# Side-chain swaps in a minibinder against thioredoxin

The target is thioredoxin from Carpasinavirus.

Target sequence: MNTINILDASDFKTEIQTKRVLVDFYKDNCAGCTMQAKALGVVEETLKDIDITILKVKMEDVGEDFFISLGLRQMPTIALFLHGEEVIRVSGYHSPIAISRLIDAHLISITL

Starting binder sequence: DPERNAVLMFLDFLRELLENDRGQLRQMVYTFVKHFGEADFGEEYRRAARELKRAADRDDYGRIRRLLDLLERIVRQ

Predicted complex (target, then binder):
Amino acid sequence: MNTINILDASDFKTEIQTKRVLVDFYKDNCAGCTMQAKALGVVEETLKDIDITILKVKMEDVGEDFFISLGLRQMPTIALFLHGEEVIRVSGYHSPIAISRLIDAHLISITL
Amino acid sequence: DPERNAVLMFLDFLRELLENDRGQLRQMVYTFVKHFGEADFGEEYRRAARELKRAADRDDYGRIRRLLDLLERIVRQ
């Protein structure tokens, strides 16, 4: 896995075009976001050999208007992209096991 | 054990909130109980998790602290 901190909307649009992407949308003053980042850290270690790009996208860096344009209403939100297309979006905290299952179901087990 | 580790990590975070930033503690206790309240660590664990939610309902920080300690001990045994 390779983790990238996205600093603006242009970089986001470029990076989601890669093969397999997990996006962590988060913001400041969000305890759920902090716990989600810890859970994601466990997944990164457990699945370190899997070719997935993780994008860390902070509302304060890319702009609230951009989050609104994506329909983001609750943080944290995890979204999975396959070849530039969003395949699933889940809101709120998800455990390391739950995240790993989403990755397996939507990014790994799909025959392309 | 991935579930044991996830529970311990979340309990550590709840303790940090209790000590340093109580404004979001209740919400995060509810999130913990939602995801781990029925984890397979025995009836004493499940009972303590239910008590933790009740303590959070009342903002009983002393009882929350004692229940976090109890939960950690059960999970580590």
């Amino acid at each position: 896995m390779n983790t990238i901190n996205i600093l603006d909307a242009s970089d986001f649009k470029t990076e989601i075009q890669t093969k397999r992407v997990l996006v962590d949308f988060y913001k400041d003053n969000c305890a759920g976001c902090t716990m989600q980042a810890k859970a994601l850290g466990v997944v990164e270690e457990t699945l370190k050999d899997i070719d997935i790009t993780i994008l860390k996208v902070k509302m304060e860096d890319v702009g609230e208007d951009f989050f609104i344009s994506l329909g983001l209403r609750q943080m944290p939100t995890i979204a999975l992209f396959l070849h530039g297309e969003e395949v699933i979006r889940v809101s709120g905290y998800h455990s390391p096991i739950a995240i790993s299952r989403l990755i397996d179901a939507h990014l790994i087990s799909i025959t392309l | 054990d991935p579930e044991r580790n996830a529970v311990l990590m979340f309990l550590d975070f709840l303790r940090e909130l209790l000590e340093n930033d109580r404004g979001q503690l209740r919400q995060m206790v509810y999130t913990f109980v939602k995801h781990f309240g029925e984890a397979d660590f025995g009836e004493e664990y499940r009972r303590a998790a239910r008590e933790l939610k009740r303590a959070a309902d009342r903002d009983d920080y002393g009882r929350i602290r004692r229940l976090l300690d109890l939960l950690e001990r059960i999970v580590r045994q």

Every structure here, and every gain, loss or lack of change, is computed rather than measured.

## Variant 1: P2L

What happens when leucine replaces Pro2, at the start of the binder's first helix?

Result: Predicted binding is stronger, and P2L is carried forward. Pro2 touches only target Ile97, whereas Leu2 lies against both Pro96 and Ile97 of the target. Binder Glu3 also picks up a contact with that isoleucine. The longer nonpolar side chain probably covers this hydrophobic patch more fully.

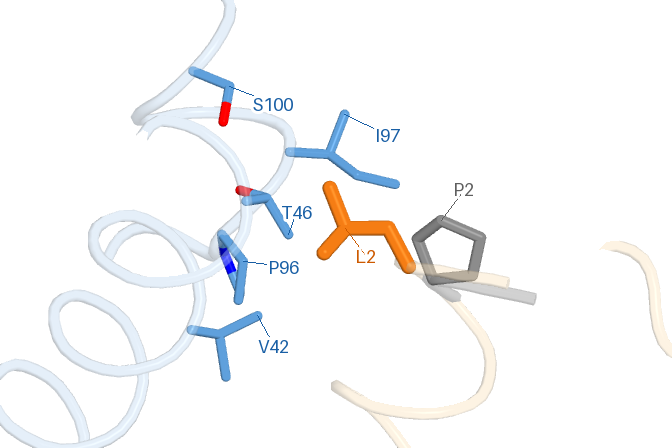
P2L near target Pro96 and Ile97, with the old side chain in gray, the new one in orange and target residues in blue. Each close-up shows one of several predicted models, with close polar atoms joined by dashes; the discussion ignores those that don't recur across predictions.

## Variant 2: F36V

How does the design respond to valine in place of Phe36, in the binder's second helix?

Result: The predicted loss is large, so Phe36 stays. In the best design so far, its ring rests against target Tyr93 and Ser95, while valine keeps no consistent contact with the target. Valine is also hydrophobic, but it seems too short to span the gap.

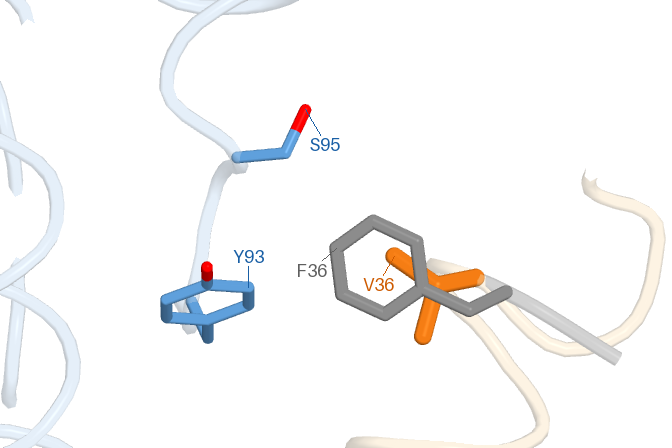
The F36V swap beside target Tyr93 and Ser95.

## Variant 3: H35L

What does leucine do in place of the neighbouring binder residue, His35?

Result: Predicted binding is much weaker, and the swap is dropped. His35 sits against target Tyr93 and forms a hydrogen bond to its backbone. With leucine, the binder cannot be placed reliably on the target, so there are no new contacts to compare. One possibility is that a purely nonpolar side chain is poorly suited to a spot beside polar backbone groups.

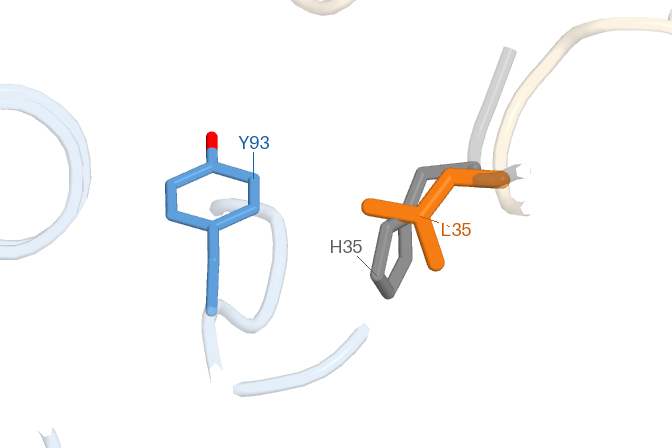
The H35L swap, shown with target Tyr93.

## Variant 4: F10Y and M28I

What follows when binder Phe10, in the first helix, becomes tyrosine and Met28, in the second, becomes isoleucine?

Result: Together they bring a large predicted loss, and neither is kept. Phe10 contacts target Met35 and Tyr93, and Met28 covers target Ala31, Gly32 and Met35. The variant has no dependable bound arrangement. An added hydroxyl or a branched side chain could disturb the fit around target Met35, but the two effects cannot be separated.

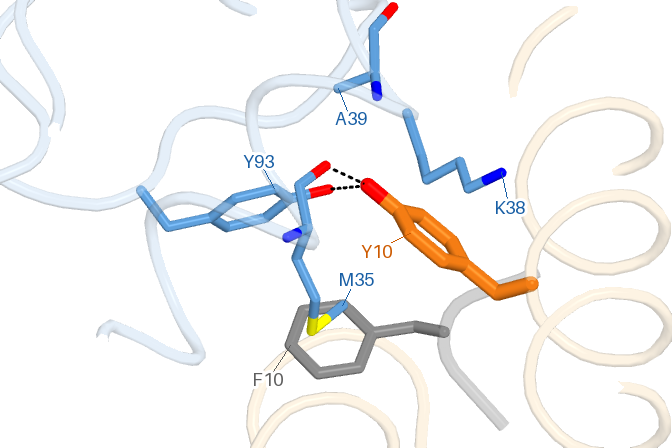
The F10Y swap near target Met35, Lys38, Ala39 and Tyr93.

## Variant 5: H35R

How does arginine compare with histidine at binder position 35?

Result: Binding is predicted to weaken, and His35 remains. Arg35 preserves both the contact with target Tyr93 and the hydrogen bond to its backbone, and it also reaches target His94. These contacts do not explain the loss. There may be a cost to confining a long, charged side chain here.

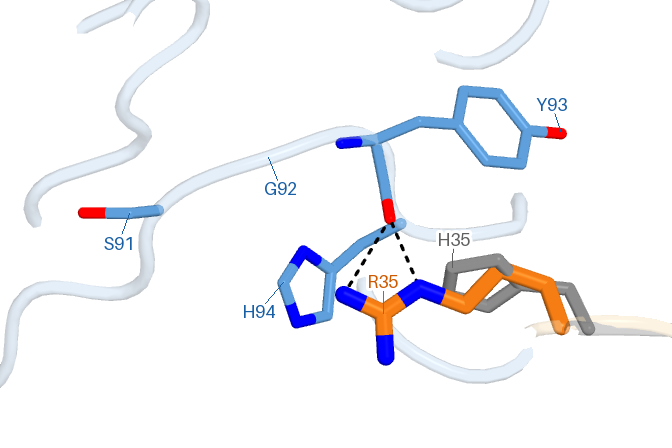
The H35R swap alongside target Ser91, Gly92, Tyr93 and His94.

## Variant 6: M9E

What is the effect of exchanging Met9, in the binder's first helix, for glutamate?

Result: Predicted binding is far weaker, so Met9 is retained. Methionine lies across target Met35, Lys38 and Val42, which glutamate only grazes. Although the lysine offers an opposite charge, no salt bridge appears. This part of the target helix probably acts as a nonpolar surface, with the lysine contributing its hydrocarbon stem.

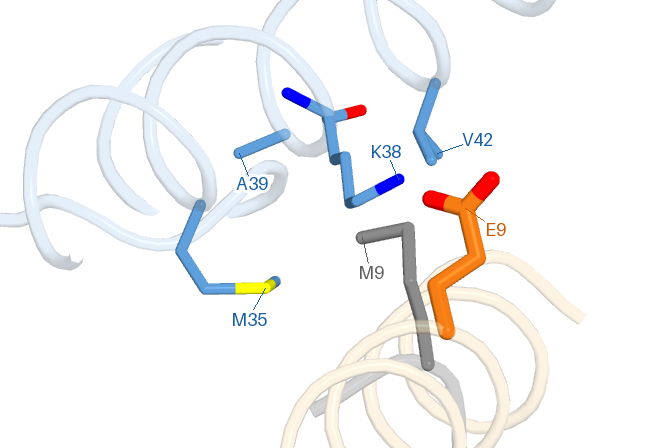
The M9E swap with target Met35, Lys38, Ala39 and Val42.

## Variant 7: H35N

What happens with asparagine in place of binder His35?

Result: This is a predicted gain, and H35N joins P2L in the best design so far. Asn35 still touches target Tyr93 but lacks histidine's hydrogen bond to the backbone, so the contacts alone do not account for the improvement. Given the losses with leucine and arginine, a reasonable inference is that the position suits a compact polar side chain and can do without that bond.

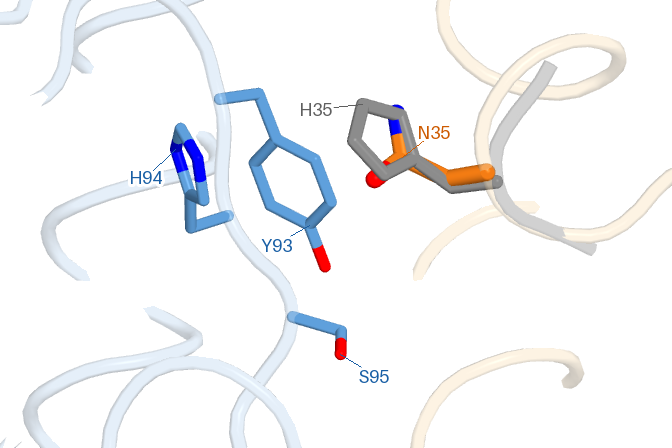
The H35N swap next to target Tyr93, His94 and Ser95.

## Variant 8: M9I

How does the binder fare with isoleucine instead of Met9?

Result: Predicted binding is about the same, and Met9 stays. Ile9 keeps the contact with target Lys38 but gives up those with target Met35 and Val42. Set beside the glutamate result, this suggests that nonpolar character matters more here than methionine's full reach.

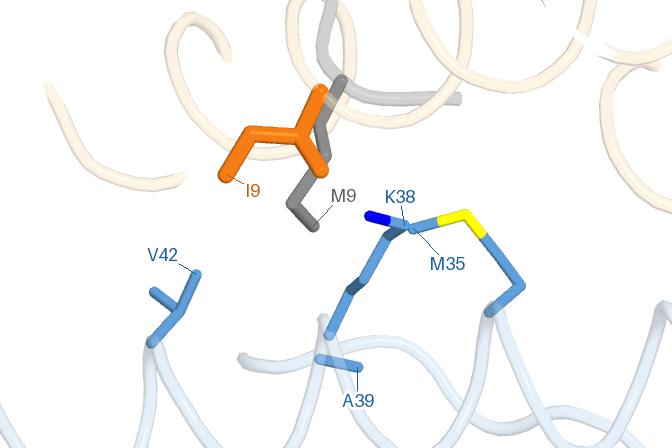
The M9I swap near target Met35, Lys38, Ala39 and Val42.

## Variant 9: A6E and L17I

What comes of changing Ala6 to glutamate and Leu17 to isoleucine, both in the binder's first helix?

Result: The pair gives a large predicted loss and is discarded. Ala6 rests on target Pro96. Glu6 keeps that contact, adds target Ile97 and forms a hydrogen bond to its backbone. Binder residue 17 only brushes target Ala31 in either form.

Elsewhere, binder Gln24 gains a hydrogen bond to the backbone of target Asn29, but binder Leu2 loses target Pro96 and binder Phe36 loses target Tyr93. The larger glutamate may shift how the binder sits, although neither swap is tested alone.

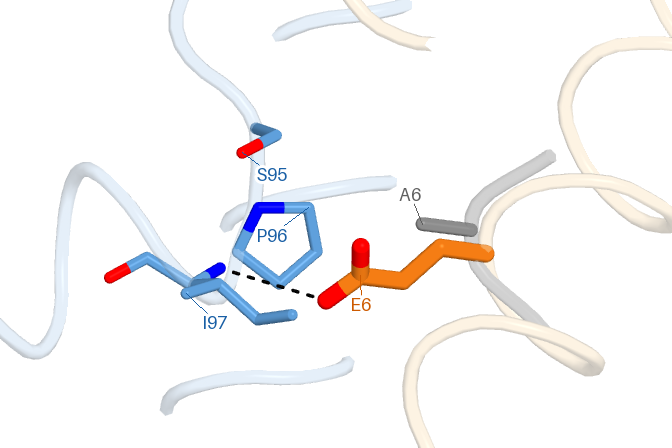
The A6E swap beside target Ser95, Pro96 and Ile97.

## Variant 10: N5R and L68I

What happens when binder Asn5, in the first helix, becomes arginine and Leu68, in the fourth, becomes isoleucine?

Result: Predicted binding strengthens, and both swaps are carried forward. Asn5 has no lasting contact with the target, whereas Arg5 leans on target Val42 and forms a salt bridge with target Glu45. Arginine suits such a site because it has a hydrocarbon stem and a positive tip. Binder residue 68 makes no regular target contact before or after. Arg5 is therefore the likelier source of the gain, though the paired change cannot establish that.

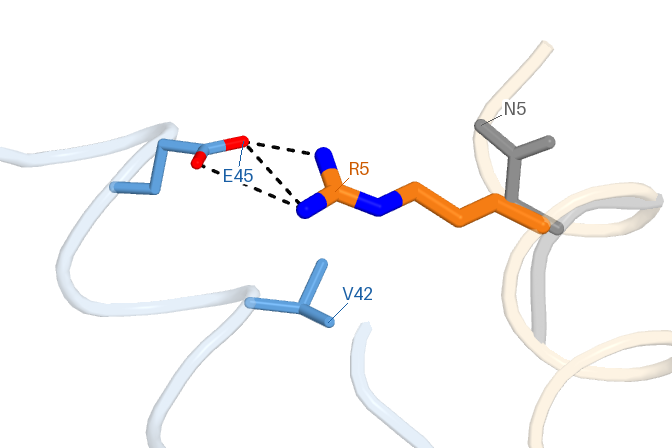
The N5R swap with target Val42 and Glu45.

## Variant 11: L2D

What does aspartate do in place of binder Leu2?

Result: There is a predicted loss, so Leu2 is kept. Leucine touches target Pro96 and Ile97, while Asp2 touches only the isoleucine, as the original proline does. All three residues tried here fit the idea that this patch favors a larger hydrophobic partner.

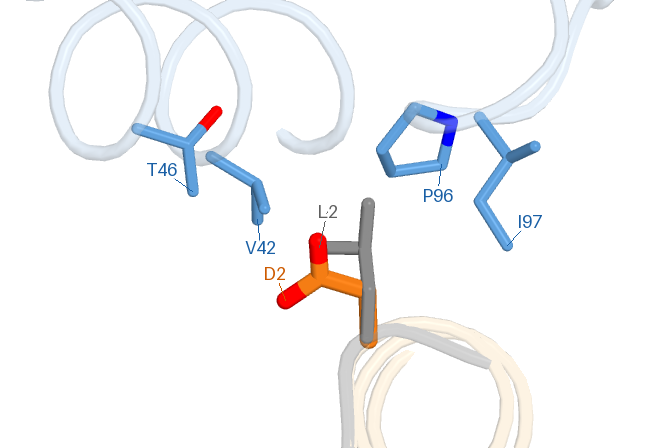
The L2D swap near target Val42, Thr46, Pro96 and Ile97.

## Variant 12: E3P and M28H

How does the design respond to proline for Glu3, in the binder's first helix, together with histidine for Met28?

Result: Predicted binding is much weaker, and both swaps are set aside. Beforehand, Glu3 only skims target Ile97, while Met28 fits against target Ala31, Gly32 and Met35. Afterwards, the binder's position is too uncertain to assign contacts. Histidine may be too polar and rigid for methionine's site, or proline may alter the start of the helix.

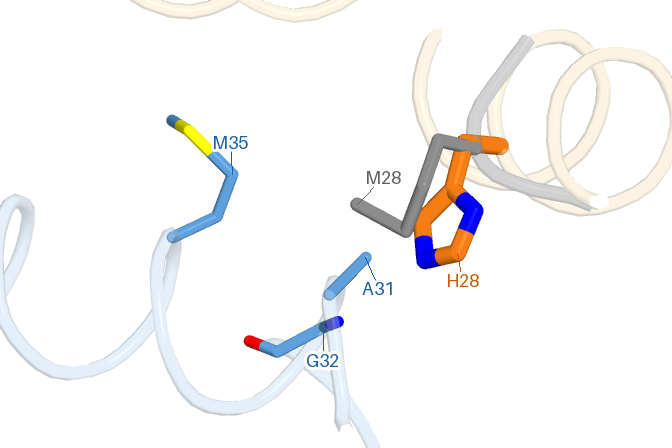
The M28H swap beside target Ala31, Gly32 and Met35.

## Variant 13: M9I

With Arg5 and Ile68 now in the binder, what does isoleucine do in place of Met9?

Result: Predicted binding is again essentially unchanged, and Met9 remains. As before, contacts with target Met35, Lys38 and Val42 narrow to Lys38 alone. The tolerance for isoleucine thus holds with or without an arginine one helical turn away.

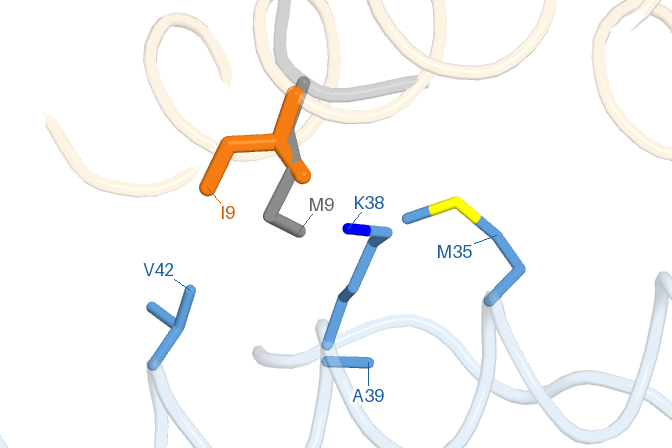
The M9I swap, shown with target Met35, Lys38, Ala39 and Val42.

## Variant 14: M9N and Q24N

What follows when asparagine replaces both Met9 and Gln24, the latter in the loop between the binder's first two helices?

Result: A large predicted loss follows, and neither swap is adopted. Methionine's contacts with target Met35, Lys38 and Val42 dwindle to faint ones with Met35 and Val42. Asn24 still touches target Ala31 but lacks glutamine's hydrogen bond to its backbone. Reduced nonpolar contact at position 9 and shorter reach at position 24 could both contribute.

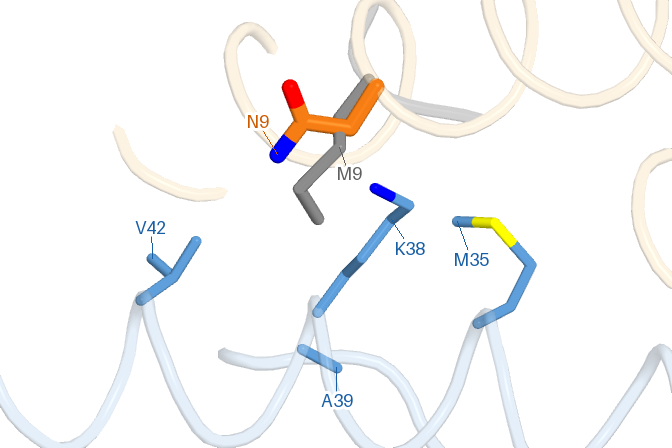
The M9N swap near target Met35, Lys38, Ala39 and Val42.

## Variant 15: F10P and I68L

What is the effect of turning binder Phe10 into proline while returning Ile68 to leucine?

Result: Binding is predicted to be far weaker, so Phe10 and Ile68 stay. Phe10 bridges target Met35 and Tyr93, and Ile68 has no regular target partner. The variant yields no trustworthy placement on the target. Proline is the likelier cause, since it removes the aromatic ring and tends to break helices, while Leu68 is present in earlier designs that do form a modelled interface. The swaps are not isolated here, however.

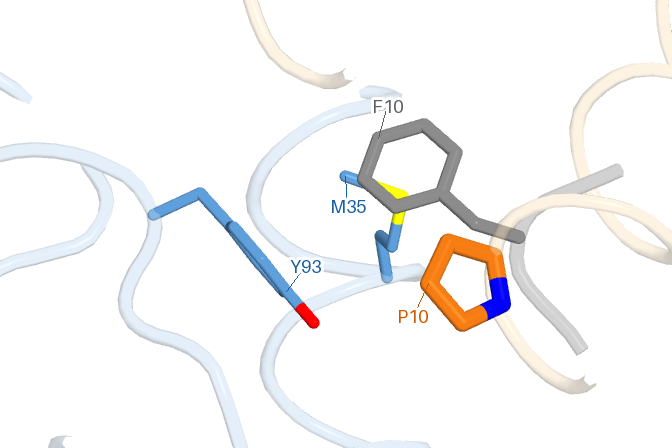
The F10P swap with target Met35 and Tyr93.

## Variant 16: Q24T

How does threonine compare with Gln24 in the binder's loop?

Result: Predicted binding is weaker, and Gln24 is retained. Glutamine lies against target Ala31 and forms a hydrogen bond to its backbone. Threonine loses the bond and makes only a glancing contact. It is polar too, but probably too short, which agrees with asparagine's loss of the same bond.

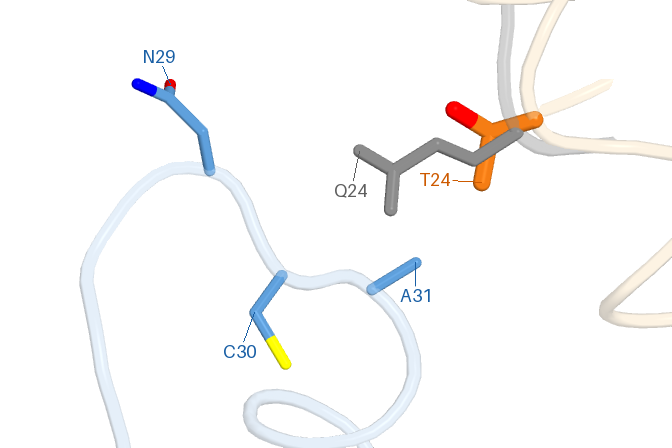
The Q24T swap beside target Asn29, Cys30 and Ala31.

## The design with P2L, N5R, H35N and L68I

The best design overall is variant 10, which carries P2L, N5R, H35N and L68I. Its predicted binding is much stronger than that of the starting design, and its interface is modelled with confidence.

Final binder sequence: DLERRAVLMFLDFLRELLENDRGQLRQMVYTFVKNFGEADFGEEYRRAARELKRAADRDDYGRIRRLIDLLERIVRQ

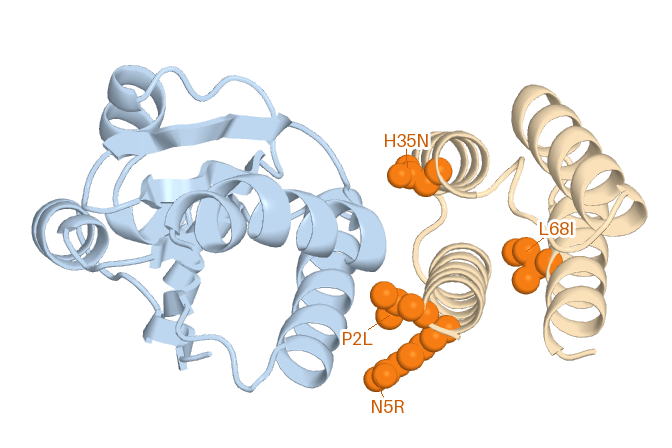
The whole final complex, with the target in pale blue, the binder in pale orange and the side chains that differ from the start as orange spheres.

## What this target wants from a binder

The predictions favor a hydrophobic centre around target Met35, formed by binder Met9, Phe10, Phe13 and Met28. Position 9 accepts methionine or isoleucine. Support for Phe10 and Met28 comes from their contacts and from paired swaps, while Phe13 is never varied.

Target Tyr93 is met by binder Phe10, Thr31, Asn35 and Phe36. Here the predictions prefer a compact polar residue at binder position 35 and a large aromatic ring at 36.

At one edge, the favored design has hydrophobic Leu2 against target Pro96 and Ile97, small Ala6 beside that proline, and Arg5 paired with target Glu45. At the other, binder Gln24 is long enough to form a hydrogen bond with the backbone of target Ala31.

The predictions argue against acidic residues at binder positions 2 and 9, leucine or arginine at 35, and shorter side chains at 24 and 36. With less certainty, because the swaps come in pairs, they also disfavor glutamate at 6, asparagine at 9, tyrosine or proline at 10, and isoleucine or histidine at 28. Overall, they favor keeping the nonpolar contacts intact, and an extra contact or hydrogen bond does not by itself ensure a predicted gain.